# Editing a minibinder against GldC

The starting design was a helical minibinder of 76 residues, modelled with its first helix lying against gliding motility-associated protein GldC from Bacteroidota. All structures and binding effects described here are computational predictions, which only experiments could confirm.

Target sequence: MRKTQITVNVELDENHIPEKMTWHAQDGGIEAQETKATMISVWDDKTMEALRIDLWTKDMPVDHMKRFFHQILVSLGHTYQRATGEDDVAQWLEEKAEEFAVKSAIKM

Starting binder sequence: SKYTQDPMGNFFVNQVFLNIYLAARAYKAGASKEELKEKAKKIIKLIKKAEKFMSPEDQKEFLEDVRKDIKKKFNQ

The two are predicted to dock like this:
């Protein structure tokens, strides 16, 4: 059995707001890399629910957050295609990601 | 088909296809040749990182799919 781990370290201020975050994935060569936003999704078999933890630091700019959402949406479409083989739905997801970018006025 | 089952391999595969998408958006928005050259260099680096997690056969399939995706996205 091979074990691996992905870690997100979160430093909170006095009001319990994320102030600094780093993430690590040693098998991919990522060590203590800083980030201003992380979104974690986990599946619970007992409840059939996607459980989510969404964190961002006080200094995460709003326009960067919009770009983050856009790129998450694009990547979800790609992951969905590889996970399910449902090309039509995956294409639809990518089209919605493009619509999101237009509606959010994301600059090139 | 999947190119690798390794979680970090899948991370780099995701980065390849994301950056192809972003490069195509930049191209359609009139990005300069220099900007597109920098994006292409990034995609090449990501492809090489992803390939480290693949057999030669999976690398071949991956590169074929990358080529098809580039053609599709830049022609949309």
């Amino acid at each position: 059995m091979r074990k691996t781990q992905i870690t997100v370290n979160v430093e909170l201020d006095e009001n319990h707001i994320p102030e600094k975050m780093t993430w690590h994935a040693q098998d991919g060569g990522i060590e203590a890399q800083e980030t201003k936003a992380t979104m974690i999704s986990v599946w619970d078999d007992k409840t059939m629910e996607a459980l989510r933890i969404d964190l961002w630091t006080k200094d995460m700019p709003v326009d960067h957050m919009k770009r983050f959402f856009h790129q998450i949406l694009v990547s979800l479409g790609h992951t969905y295609q590889r996970a399910t083989g449902e090309d039509d739905v995956a294409q639809w997801l990518e089209e919605k990601a493009e619509e999101f970018a237009v509606k959010s006025a994301i600059k090139m | 088909s999947k190119y690798t089952q390794d979680p970090m391999g899948n991370f780099f595969v995701n980065q390849v296809f994301l950056n192809i998408y972003l490069a195509a958006r930049a191209y359609k928005a009139g990005a300069s040749k220099e900007e597109l050259k920098e994006k292409a260099k990034k995609i090449i680096k990501l492809i090489k990182k992803a390939e480290k997690f693949m057999s030669p056969e999976d690398q071949k399939e991956f590169l074929e799919d990358v080529r098809k995706d580039i053609k599709k996205k830049f022609n949309q």

Near the beginning of helix 1, binder M8 and F11 met a patch formed by target W23, A25, D27, G28 and I30. Binder Y3, V13 and N14 gathered around target R82. Farther along, binder F17, L18, Y21 and L22 lay against the target helix bearing H70, Q71, V74 and H78, while binder R25 and A29 reached the target's last residue, M108. Salt bridges joined binder R25 to target E98 and binder K73, in helix 3, to target E94.

1. The first trial made the binder edits L18N and A29M. L18 had rested against target Q71 and V74, and A29 against target M108. Predicted affinity fell, and the starting design remained the running best. The methionine still met M108, but the asparagine only grazed the target helix, and binder R25 lost contact with target H70. Placing a small polar amide beside a valine probably cost hydrophobic packing, although the edits were not tested separately.

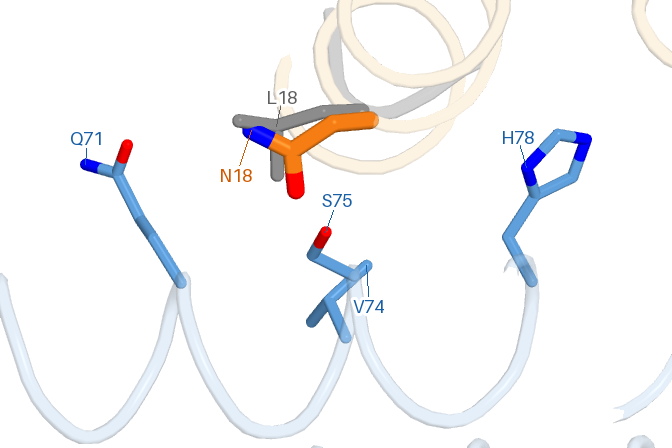
Binder edit L18N is shown with target Q71, V74, S75 and H78, with the old side chain in gray, the new one in orange and target residues in blue. Each close-up shows one of several predicted models, with close polar atoms joined by dashes; the discussion ignores those that don't recur across predictions.

2. R25L and K73R altered the binder residues that formed salt bridges with target E98 and E94, respectively. R25 had also lain against target H70 and M108. The variant scored below the running best and was set aside. Arginine at 73 preserved the bridge to E94, whereas leucine at 25 touched only M108. Binder Y21 also lost its hydrogen bond to E98, and binder A29 its contact with M108. The likelier cause was the leucine, which has neither a charge nor a side-chain donor to offer a glutamate.

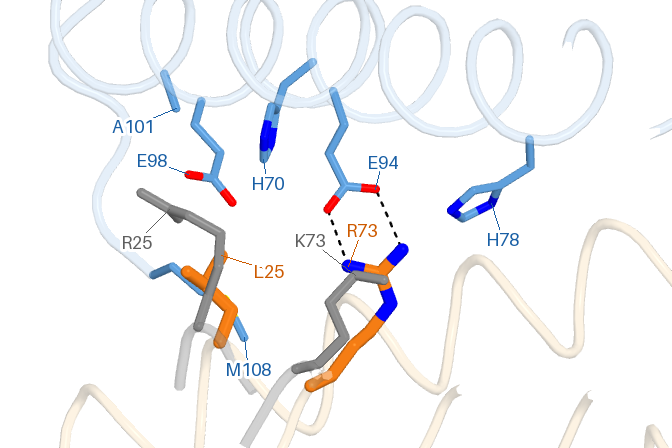
Binder edits R25L and K73R are shown with target H70, H78, E94, E98, A101 and M108.

3. Y3D changed a binder loop residue that leaned on target R82, and F11Y added a hydroxyl to the ring beside target W23 and I30. Predicted affinity was essentially unchanged, so neither edit was kept. The aspartate formed a salt bridge with R82, and the tyrosine retained the phenylalanine's partners. Nearby, binder P7 reached target T4 and I6, and binder M8 exchanged target D27 for I30, while binder L22 parted from target Q71. Gains and losses may have cancelled; a new salt bridge did not guarantee a better prediction.

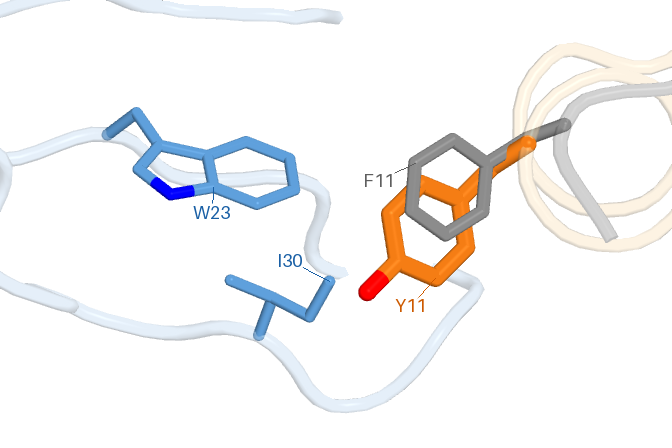
Binder edit F11Y appears beside target W23 and I30.

4. N14Y replaced a residue hydrogen-bonded to target R82, and F17S replaced a ring resting on target H78. This design scored below the running best and was dropped. The tyrosine kept a hydrogen bond to R82 and spread over target H78 and T79, while the serine still touched H78. Binder S1 gained contact with R82 as binder V13 lost it. Serine may have covered the histidine too poorly, or tyrosine may have been too bulky for position 14, despite its added contacts.

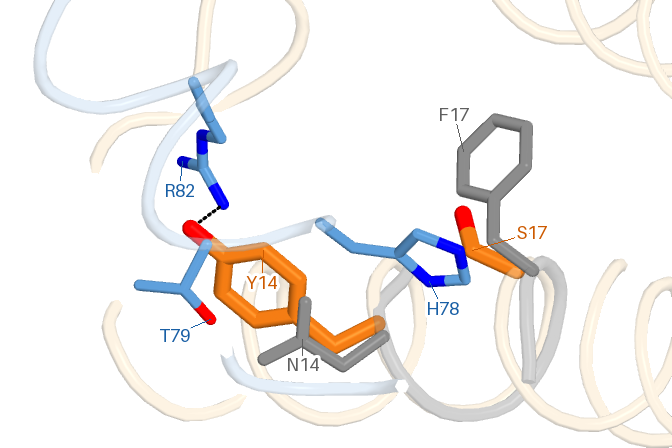
Binder edits N14Y and F17S are drawn with target H78, T79 and R82.

5. M8Y was paired with N14G. The methionine had touched target A25, D27 and G28, and the asparagine had hydrogen-bonded to target R82. Predicted affinity rose, and both edits entered the running best. Binder Y8 gave up A25 but stayed against D27 and G28, and it extended to target T4, where it packed and made a hydrogen bond. The glycine hardly reached R82, and binder F11 lost target I30. The polar-tipped ring at 8 offered a plausible explanation, but removing the side chain at 14 could also have helped.

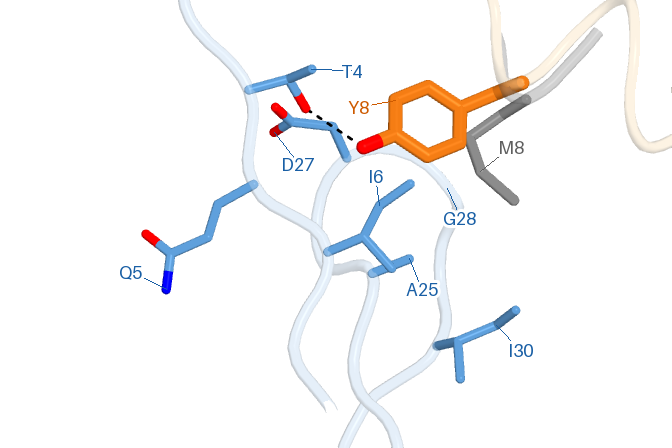
Binder edit M8Y is shown among target T4, Q5, I6, A25, D27, G28 and I30.

6. R25L was next made alone, replacing the arginine that touched target H70 and M108 and paired with target E98. Predicted affinity fell, and arginine was retained. As in trial 2, leucine reached only M108, binder Y21 lost its hydrogen bond to E98, and binder A29 left M108. A new hydrogen bond from binder K72 to target Q91 did not compensate. R25L was thus unfavorable by itself, probably because it dismantled the polar interactions around E98.

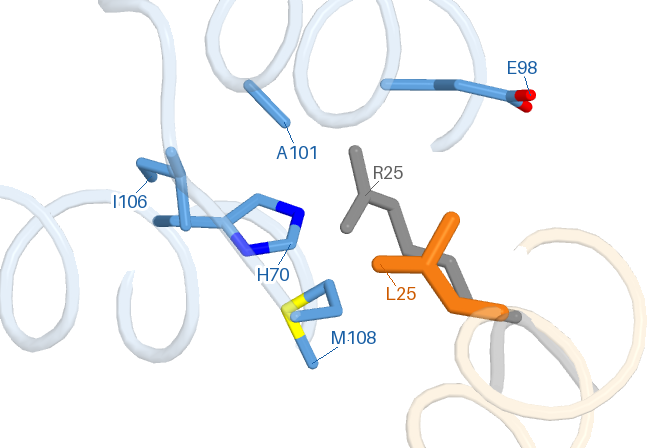
Binder edit R25L is shown with target H70, E98, A101, I106 and M108.

7. R25H put an imidazole ring in place of the same arginine, the salt-bridge partner of target E98. The variant scored below the running best, which stayed as it was. Histidine hydrogen-bonded to E98 and touched target M108, but the salt bridge and the contact with target H70 disappeared, as did the contact of binder A29 with M108. Histidine is shorter than arginine and mostly uncharged at neutral pH, which suggested that a hydrogen bond could not substitute for charge and reach.

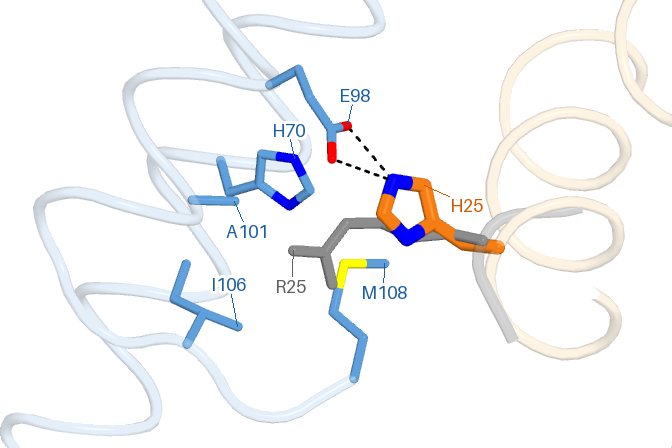
Binder edit R25H appears with target H70, E98, A101, I106 and M108.

8. R25P and K73Y replaced the binder's positively charged partners for target E98 and E94. Predicted affinity fell steeply, and both edits were discarded. Proline touched only target K107. Tyrosine lay against E94 and hydrogen-bonded to it, but neither salt bridge survived, and some new packing elsewhere did not make up the difference. Proline lacks the backbone NH needed for helical hydrogen bonding, so strain in helix 1 may have compounded the loss of charge.

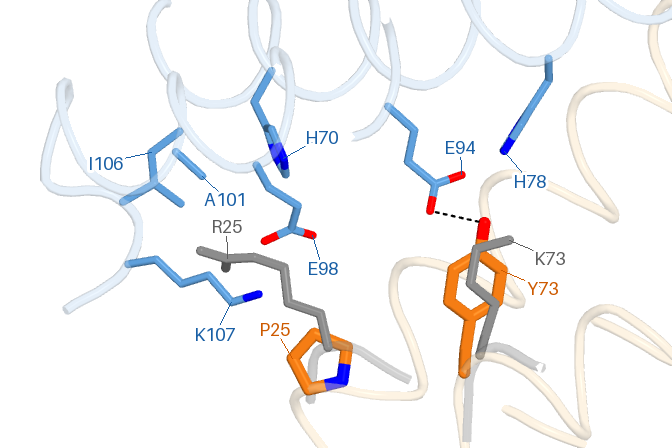
Binder edits R25P and K73Y are drawn with target H70, H78, E94, E98, A101, I106 and K107.

9. Y8M restored the original residue where tyrosine had bonded to target T4, and R25Y exchanged the arginine at target E98 for an aromatic ring. The pair scored below the running best and was not adopted. Binder Y25 lay against target E98, A101 and M108 without a salt bridge, while binder M8 returned to target A25 and no longer reached T4. Each edit removed a polar interaction, so either or both could have accounted for the decline.

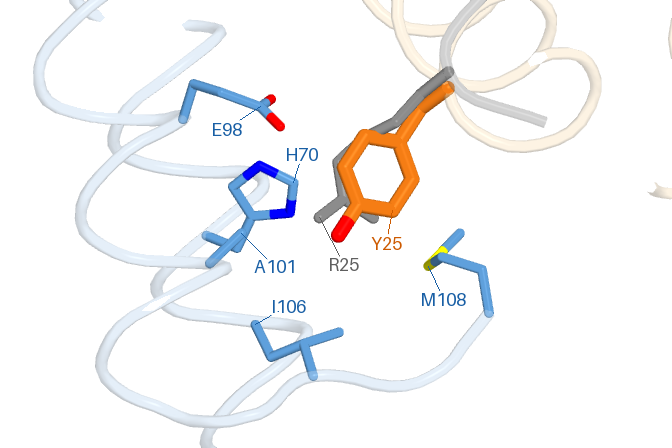
Binder edit R25Y is shown beside target H70, E98, A101, I106 and M108.

10. The single edit F17W enlarged the binder ring that rested on target H78. It scored above the running best and was carried forward. Tryptophan kept the same partner, and the surrounding contacts shifted: binder S1 and N10 met target R82 in place of binder V13, and binder F11 regained target I30. With no other edit present, the gain belonged to F17W. The broader indole probably covered the histidine more fully, and it may have adjusted how the helix sat.

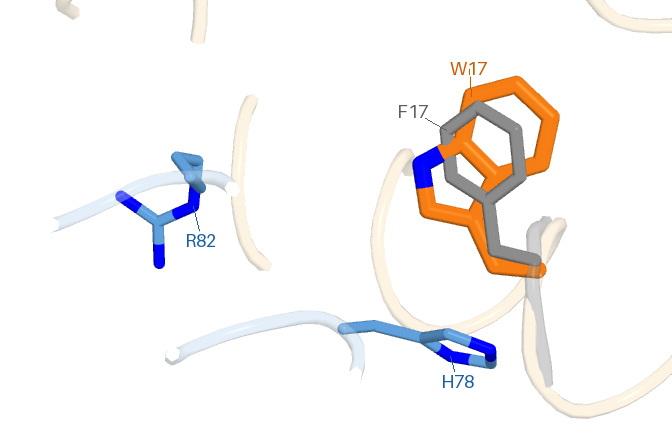
Binder edit F17W is drawn with target H78 and R82.

11. L18Q introduced an amide where leucine had nestled against target Q71 and V74. Predicted affinity fell sharply, so leucine stayed. Glutamine touched Q71 and even hydrogen-bonded to it, but it lost V74. Together with trial 1, this suggested that position 18 needed a nonpolar surface against the valine. An amide must shed bound water to enter an interface, and a new hydrogen bond may not repay that cost.

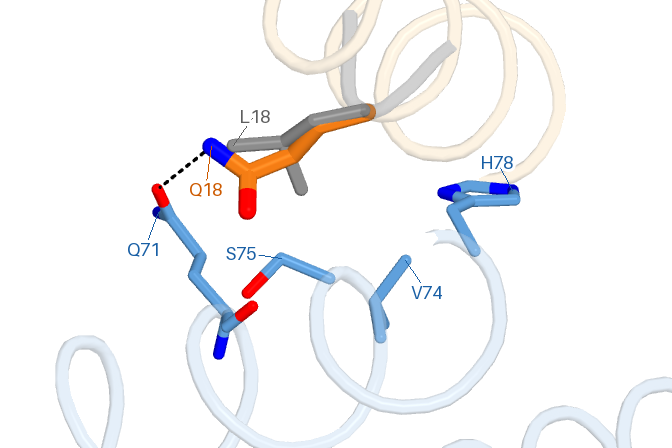
Binder edit L18Q appears with target Q71, V74, S75 and H78.

12. F11Y was combined with L22Q. The phenylalanine had contacted target W23 and I30, and the leucine target Q71. The result scored below the running best and was not kept. The tyrosine held I30 but lost W23, and the glutamine only brushed target H70 and Q71. Both edits added polarity and reduced packing, a likely reason for the decline. F11Y had been part of a neutral pair in trial 3, but there it had kept W23, so it could not be assumed harmless here.

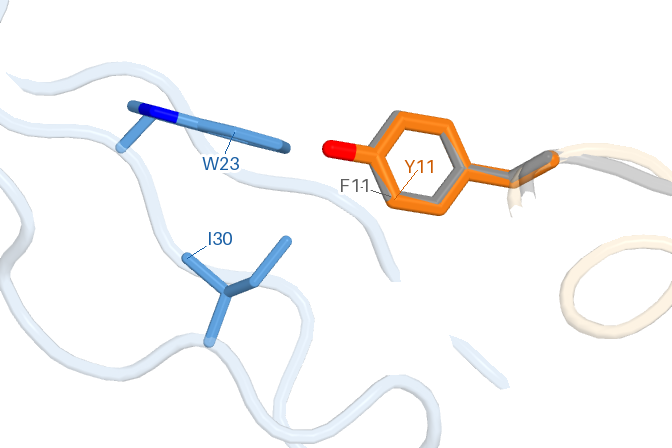
Binder edit F11Y is shown with target W23 and I30.

13. Y8M was made together with K41E. The tyrosine had bonded to target T4 and touched target D27 and G28, whereas K41, in binder helix 2, had no consistent contact with the target. Predicted affinity fell, leaving the running best unchanged. Methionine again traded T4 for target A25, binder F12 settled against G28, and the glutamate found no stable partner on the target. Loss of the T4 interaction was the simplest explanation, though an indirect effect of the charge reversal could not be excluded.

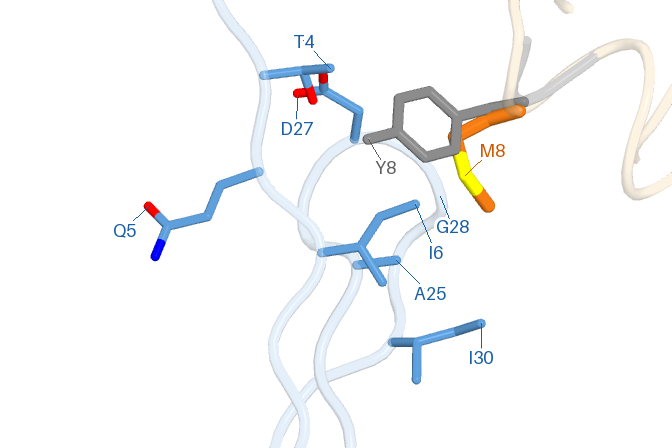
Binder edit Y8M is drawn among target T4, Q5, I6, A25, D27, G28 and I30.

14. F11Y and L22F changed the ring beside target W23 and I30 and the leucine beside target Q71. This variant scored far below the running best and was rejected. The tyrosine scarcely met W23 or I30. Binder F22 reached target H70, Q71 and V74, but its neighbor Y21 lost both its packing and its hydrogen bond with H70. The larger ring may have crowded Y21 away from the histidine, adding to the effect of looser packing at position 11.

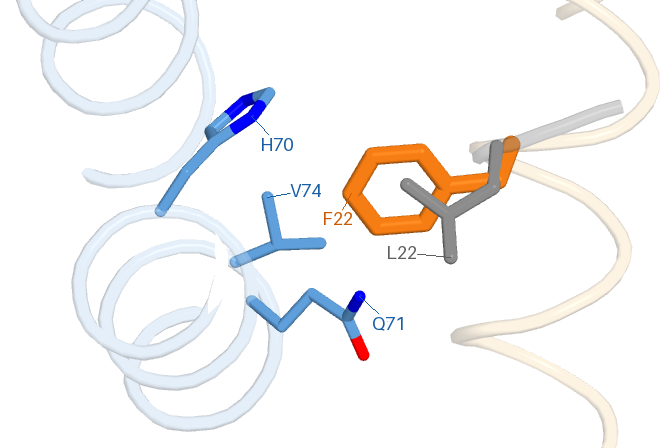
Binder edit L22F appears beside target H70, Q71 and V74.

15. F12Y and A29V lay toward opposite ends of helix 1, where F12 had only skimmed target G28 and A29 had touched target M108. Predicted affinity rose, making this the new running best. The tyrosine hydrogen-bonded to the backbone of G28, and the valine stayed against M108. Binder R25 exchanged its packing on M108 for hydrogen bonds to the backbone of target I106 and K107. The hydroxyl plausibly secured one end of the helix while valine helped position the target's tail at the other, but their contributions were not separated.

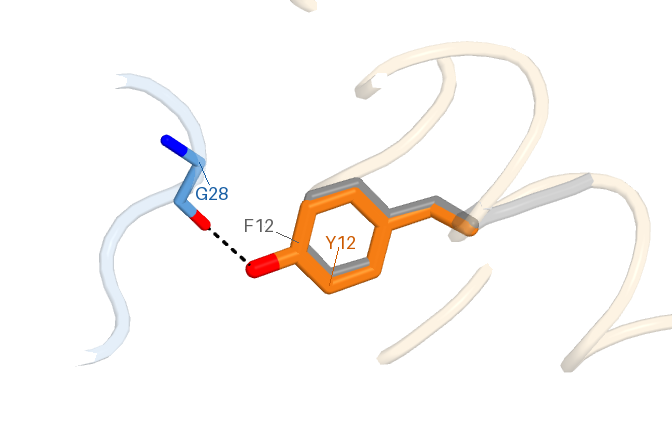
Binder edit F12Y is shown with target G28.

16. W17Y changed the ring on target H78, and Y21N replaced a tyrosine that had hydrogen-bonded to target H70 and E98 while lying against target H70, V74 and E94. A large fall in predicted affinity followed, and neither edit was retained. Binder Y17 still met H78, but the asparagine kept only V74. Binder R25 also lost its packing on E98 and its bond to the backbone of target K107. Asparagine was probably too short to span the target helices as tyrosine had, although the smaller ring at 17 may have contributed.

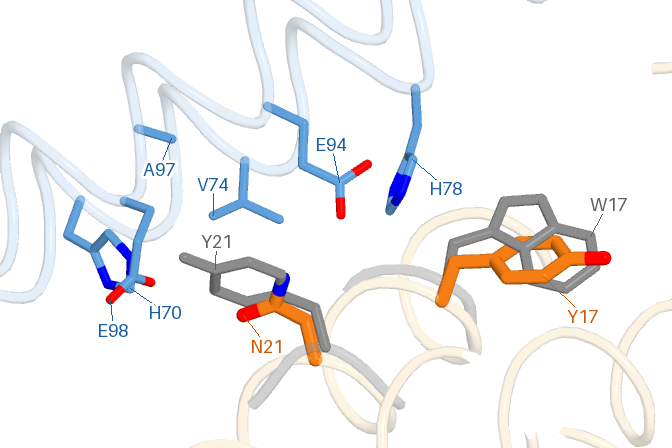
Binder edits Y21N and W17Y are drawn with target H70, V74, H78, E94, A97 and E98.

The best design overall came from trial 15 and carried M8Y, F12Y, N14G, F17W and A29V. It scored far above the starting design, and its interface was predicted with confidence. That model also showed binder D6 in a salt bridge with target R2, and binder A26 against target M108.

Final binder sequence: SKYTQDPYGNFYVGQVWLNIYLAARAYKVGASKEELKEKAKKIIKLIKKAEKFMSPEDQKEFLEDVRKDIKKKFNQ

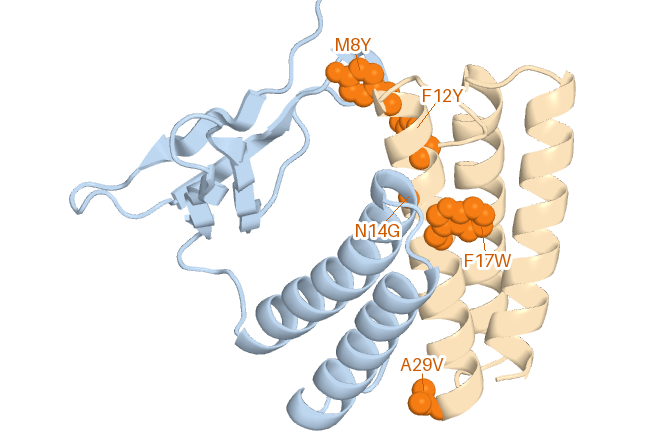
The final complex is shown with the target in pale blue, the binder in pale orange and the side chains that differ from the start as orange spheres.

Against GldC, the predictions favored a binder helix with a nonpolar and aromatic center. Tryptophan at binder position 17 suited target H78, leucine at 18 covered target V74, and leucine at 22 met target Q71 while leaving tyrosine at 21 free to link target H70 and E98. Arginine at 25 paired with E98, and every variant that replaced it scored lower. A positive residue at 73 complemented target E94, although that position was never edited alone.

Toward the ends of the helix, where the evidence came from paired edits, the predictions favored tyrosines at binder positions 8 and 12 for hydrogen bonds to target T4 and G28, phenylalanine at 11 against target W23 and I30, and valine at 29 against target M108. Glycine was accommodated at 14. The changes to avoid were an amide at 18 and loss of arginine at 25, and probably also proline within the helix, small polar residues at 17 or 21, and a polar or bulkier residue at 22. New contacts were generally not enough to raise predicted affinity when they came at the expense of the central packing or the salt bridge to target E98.